# Mutating a minibinder against a putative zinc protease domain

The target was a putative ATP-dependent zinc protease domain-containing protein from Hyphomicrobiales.

Target sequence: MKKRVPRSKRLDGREIGWREHVALPELGIASMRAKIDTGARTSALNTDHMERFERNGQHWISFTLPAAGRRSKVRYEAQLEDVRNIKNTGGVAETRPIIKTTMILGKRAWVIEISLADRENMKFDMIVGRTAIRTQRLIVNPGRSYLAGEPIGPAPLESNET

Starting binder: QIELLFFDENDSPEVAELVKKAKEFLREQGVTKARAFVFKDKNGKPYLLVFYLDKDGKYKVKRIR

Co-folded model of the target and the binder:
């Protein structure tokens, strides 16, 4: 009998790998790969065709998502939460819009801040930063991948049994 | 009969009222199954995010307060 309990279960499901699948349901993303990056304070999402606009005296941003294959020309809109200077690895400050949205990782769902990158050459289009990790008290295992499994989504349309 | 599936179920009366509202919404959408998460706002008041597939099979989220 195997005595070892997976670390994620012993830690109340708080252990995750250095990369995971996440959902951003309000952006129509049921699953995408994300790098879990404790070196980044703020999470990041690579985007395309960003446009700021005003609605009822409030600042908003619209954009499309670059890595959807041929999935969608849909423009997403979110209220602009902030504009923040974020330094890349080379120390160069870059001004990015910040939005709030729901992220799902495994069976956990919470609201996070995401900085929007404009068509950057990113190996992962989604980066989960330190603030999001800390908010859920997650533990990152740098030697493991996809410990949380597929992010939980809507109930499947399995059958019409009553 | 509308089935609302929770991952961390909470039996508080406030959540029970939100479940009723969520089922009314899902009924209006013609949806019989959905998943939900319970959140608290900045004032500690609970709300739901209800995850469902619409009639076109598209993933949707509804906030219930």

Every statement about binding here rests on a prediction, with structures and outcomes alike computed rather than measured.

## Round 1: F51W/L53W

The double mutation F51W/L53W, in the binder's third strand, lowered predicted affinity. F51 had rested against target P25, I104 and P154, and L53 against P154 and L157. With two tryptophans, the binder could not be placed reliably. Excess bulk is a plausible cause, though neither mutation was tested alone.

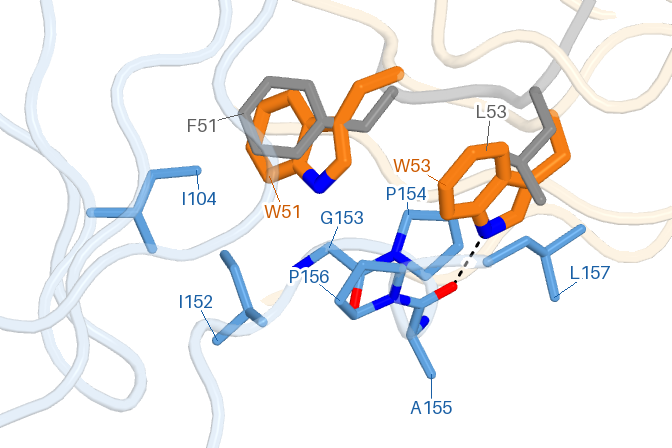
F51W/L53W near target I104, P154 and L157, with old side chains gray, new ones orange and target residues blue. Here and below, any dashes link polar atoms that lie close in one sampled model; some don't hold up in repeat predictions, and the text doesn't count them.

## Round 2: F39L

With F39L, in the second strand, the modelled interface improved, and this became the current lead. The phenylalanine had touched target A109 and W110. Leucine kept only A109, while binder F51 picked up target I152. The smaller hydrophobic side chain may have let the sheet settle more comfortably.

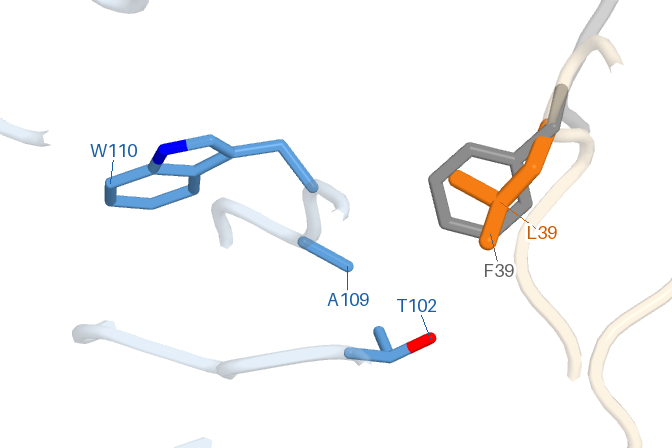
F39L beside target T102, A109 and W110.

## Round 3: Y59W

Predicted affinity was much lower after Y59W, in the fourth strand. Tryptophan retained the tyrosine's contacts with target P25, A30 and P154 and added I29 and G153. However, binder R35 lost target P154, and binder F51 exchanged I152 and G153 for P25. The larger ring seems to have gained its contacts at its neighbours' expense.

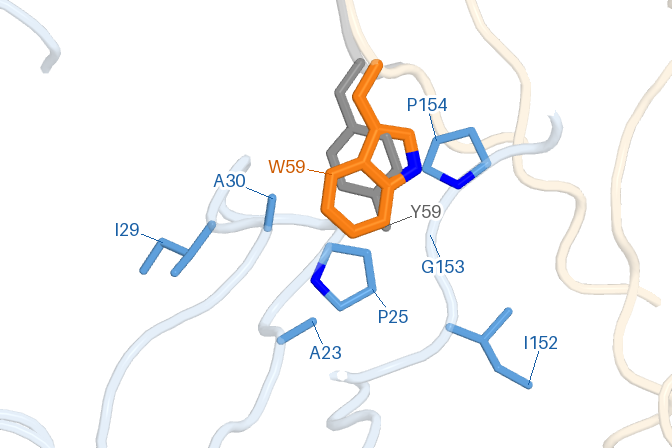
Y59W among target P25, I29, A30, G153 and P154.

## Round 4: F37H

F37H, in the second strand, made the modelled interface deteriorate sharply. The phenyl ring had lain against target I104, K107 and A109, whereas the histidine variant found no convincing binding mode. A smaller, more polar ring probably suited this largely aliphatic surface poorly.

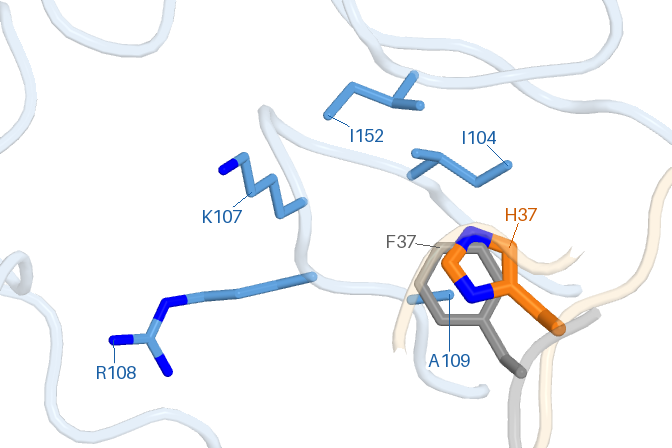
F37H facing target I104, K107 and A109.

## Round 5: L39V

Shortening binder position 39 again, with L39V, gave far lower predicted affinity than the current lead. Leucine had contacted target A109; with valine, the binder's placement became uncertain. Valine generally suits strands, but its short, beta-branched side chain may not have reached the target.

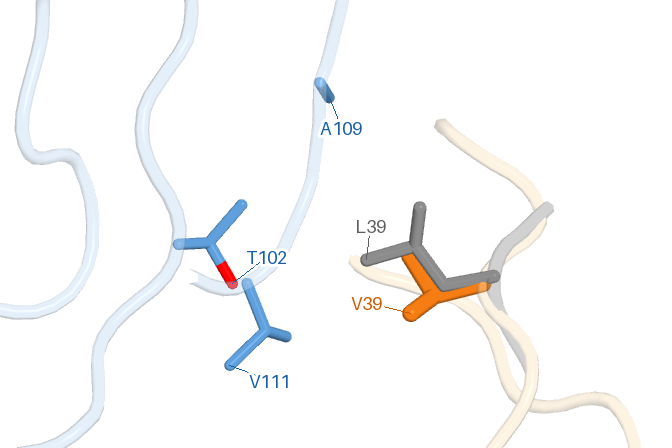
L39V laid onto the earlier design's pose, near target T102, A109 and V111.

## Round 6: F37Y

The mutation F37Y also left predicted affinity much lower. No dependable complex emerged to compare with phenylalanine's packing against target I104, K107 and A109. Since tyrosine adds only a hydroxyl, the site presumably lacked either room or a hydrogen-bond partner for it.

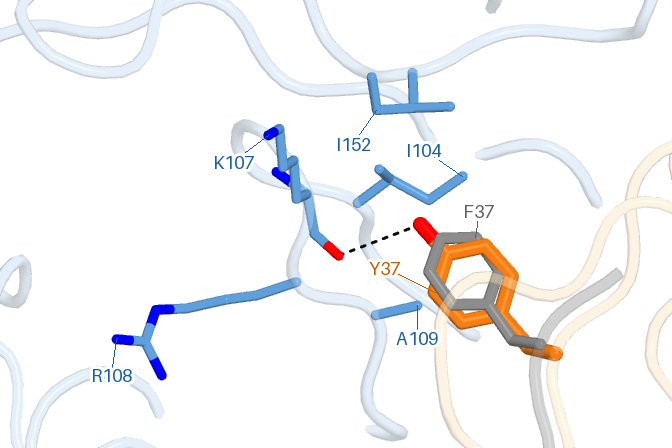
F37Y alongside target I104, K107, A109 and I152.

## Round 7: K33R/F51L

Combining K33R in the second strand with F51L in the third improved the modelled interface greatly, and both joined F39L in the current lead. Binder K33 had leaned on target A155, whereas arginine only grazed P156. Leucine at 51 kept target G153 and P154 but gave up I152, and binder Y59 gained G153. These modest changes do not explain so large a gain, and neither mutation can be credited alone.

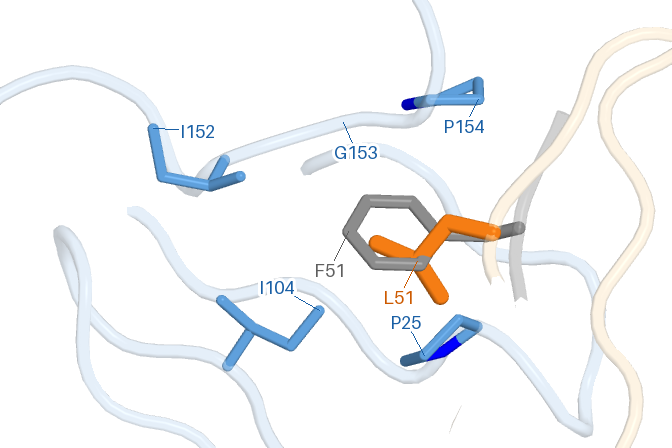
F51L next to target I152, G153 and P154.

## Round 8: R35N

Predicted affinity was higher with R35N, in the second strand, and it was carried forward. Asparagine preserved arginine's hydrogen bond to the target G153 backbone and its contact with A155, and added I152. Binder F37 also gained target R108, and binder L39 reached W110. Making the same hydrogen bond with a shorter side chain may have drawn the strand closer.

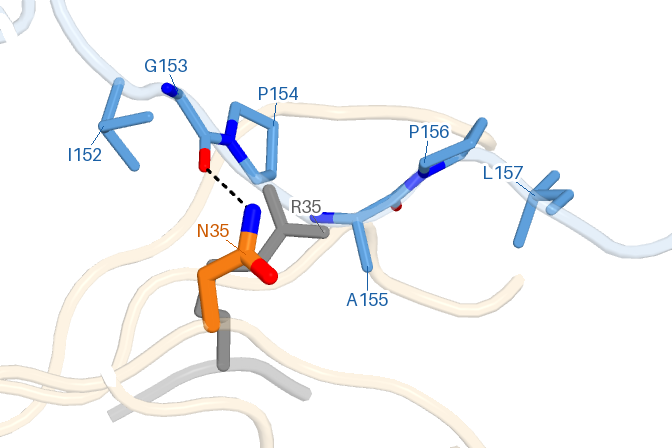
R35N against target I152, G153 and A155.

## Round 9: N35D

When N35D replaced the new amide with a carboxylate, the modelled interface deteriorated severely. Aspartate still touched target I152 but lost A155 and the G153 hydrogen bond. A bond that binder R33 made to the target P156 backbone in the current lead also disappeared. Aspartate matches asparagine in size but cannot donate a side-chain hydrogen bond, suggesting that a donor mattered here.

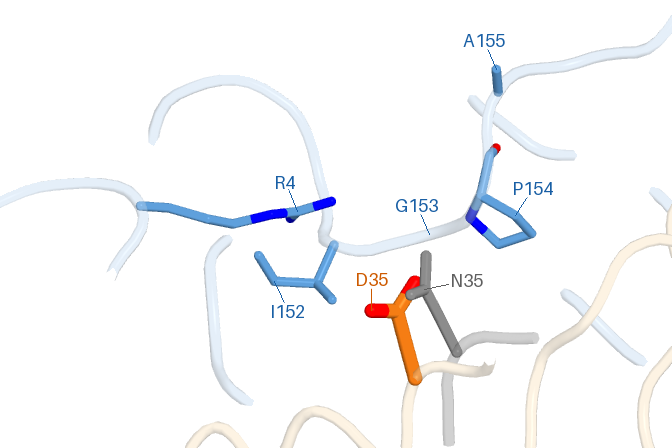
N35D with target I152, G153 and A155.

## Round 10: A16K

A16K, in the binder's first helix, left predicted affinity essentially unchanged and was not kept. Neither alanine nor lysine made lasting contact with the target. The hydrogen bond from binder R33 to target P156 vanished at no evident cost, so it probably contributed little.

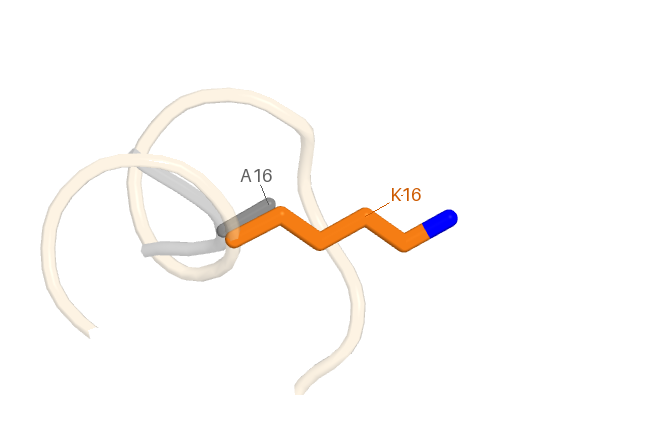
A16K, with no target residue close enough to be drawn.

## Round 11: L49F/V61R

Pairing L49F and V61R, on the third and fourth strands, brought much lower predicted affinity. Binder L49 had sat against target E26 and T102, and V61 against P25 and E26. The variant had no trustworthy placement. Although arginine could in principle pair with E26, either larger side chain may have crowded this patch.

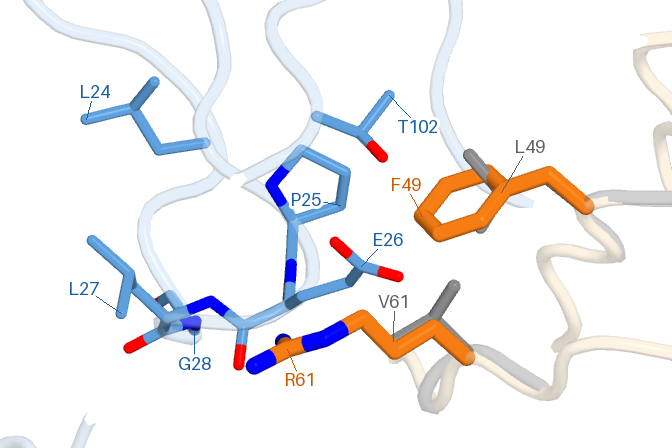
L49F/V61R laid onto the earlier design's pose, near target P25, E26 and T102.

## Round 12: Y52F

The modelled interface held steady with Y52F, in the third strand, so the current lead stayed. Both rings merely brushed target P154, consistent with the hydroxyl having little role at the interface.

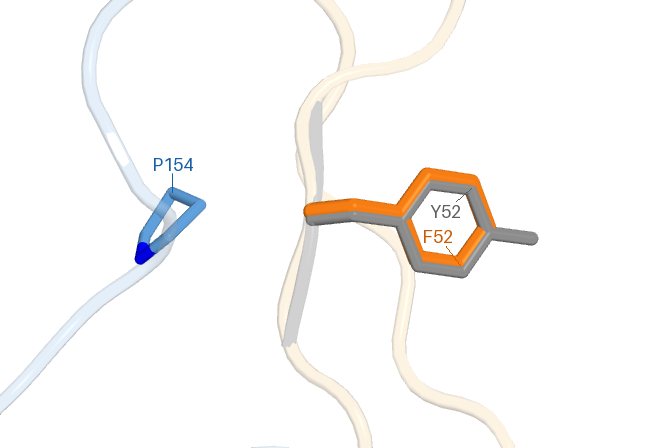
Y52F near target P154.

## Round 13: F37Q

F37Q caused a large deterioration in the modelled interface. Phenylalanine had by now been contacting target I104, K107, R108, A109 and I152; glutamine touched only W110, and the binder shifted. Binder R33 found new hydrogen bonds to target G153 and A155, but binder F7 and N35 both lost I152. The phenyl ring apparently helped hold the binder in register.

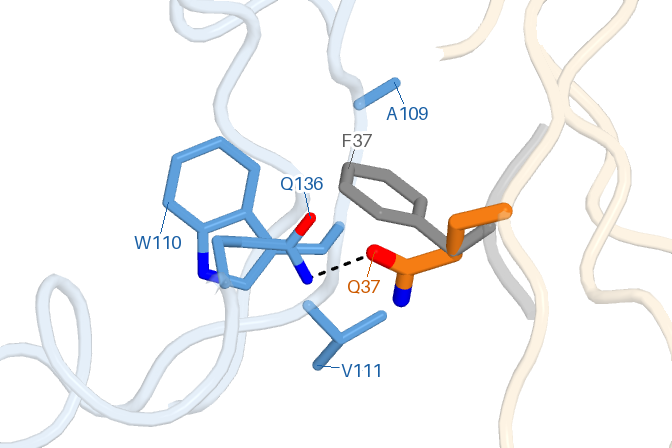
F37Q, with the old binder laid onto the new pose, near target A109, W110 and V111.

## Round 14: E3D/N35Q

For E3D/N35Q, predicted affinity was lower. Binder position 3, in the first strand, had no persistent target contact either way. Glutamine at 35 kept target I152 but lost A155 and the G153 hydrogen bond, while binder F37 and L39 also shed contacts. That points to a misplaced amide, although N35Q was not tested alone.

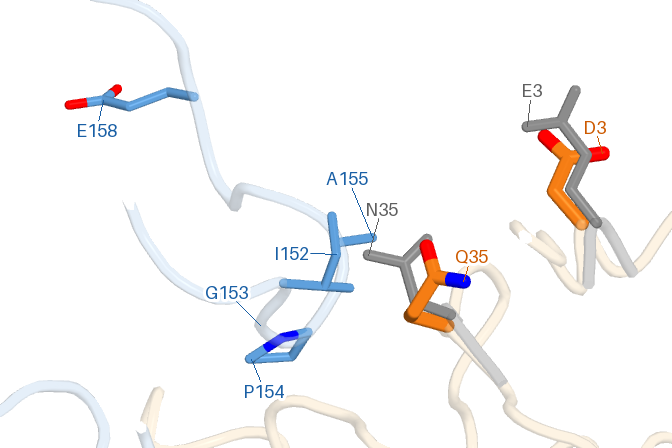
E3D/N35Q, shown with target I152, G153 and A155.

## Round 15: F37L

With F37L, predicted affinity fell far below that of the current lead. Leucine maintained contact with target I104, A109 and I152 but not K107 or R108. Hydrophobicity alone seemed insufficient, and the breadth of the flat ring was probably needed to cover the patch.

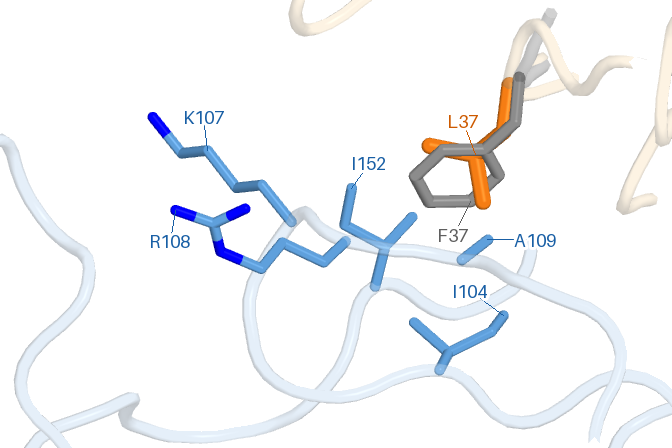
F37L amid target I104, K107, R108, A109 and I152.

## Round 16: L51A

The modelled interface deteriorated markedly on truncation to alanine in L51A. Of leucine's target partners, P154 remained and G153 was lost, and binder F37 slipped off target K107 and R108. A methyl group likely left too little support beneath the target loop.

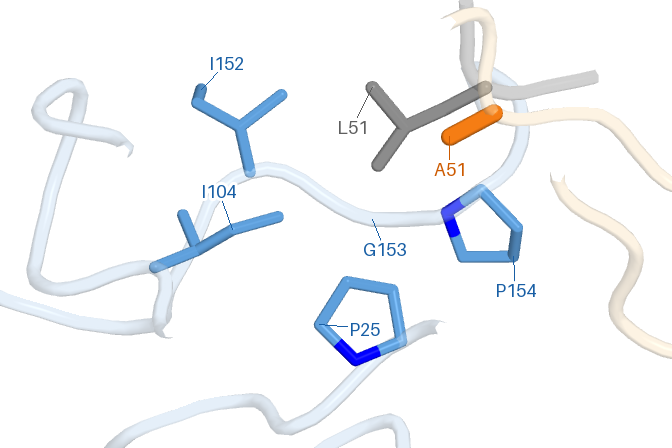
L51A opposite target G153 and P154.

## Round 17: R33Q/Y59Q

R33Q/Y59Q made no appreciable difference to predicted affinity and was not adopted. Binder R33 had hydrogen-bonded to target P156 and touched E158, whereas glutamine only skimmed P156. At binder position 59, glutamine kept target P154 but lost P25, A30 and G153. The contacts do not explain this tolerance; perhaps they were dispensable, or the mutations offset each other.

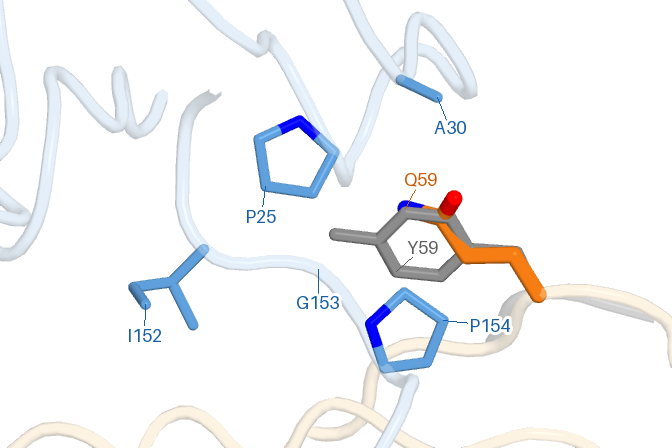
Y59Q beside target P25, A30, G153 and P154.

## The best design and what the target wants

The best design came from round 8. It carried K33R/R35N/F39L/F51L, with a confidently modelled interface and much higher predicted affinity than the start.

Final binder: QIELLFFDENDSPEVAELVKKAKEFLREQGVTRANAFVLKDKNGKPYLLVLYLDKDGKYKVKRIR

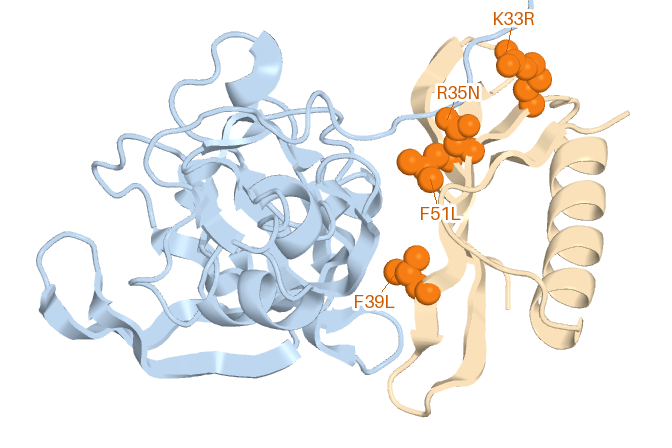
The final complex, with the target pale blue, the binder pale orange and side chains that differ from the start as orange spheres.

The predictions favor a mostly hydrophobic sheet face covering target I104 to W110 and the loop from I152 to L157. Binder position 37 was especially demanding: phenylalanine far outperformed histidine, tyrosine, glutamine and leucine. Beside it, the preferred residues were asparagine at 35, hydrogen-bonded to the target G153 backbone, and leucine at 39. Leucine also suited 51, although it arrived together with K33R.

Binder F7, L49, L53 and V61 supplied further packing, and R63 formed a salt bridge with target E26, but none was probed individually. Binder positions 16 and 52 tolerated the mutations tried, as did 33 and 59 when both became glutamine. The predictions argue against a negative charge at 35, undersized side chains at 39 or 51, and the extra bulk of Y59W, F51W/L53W or L49F/V61R.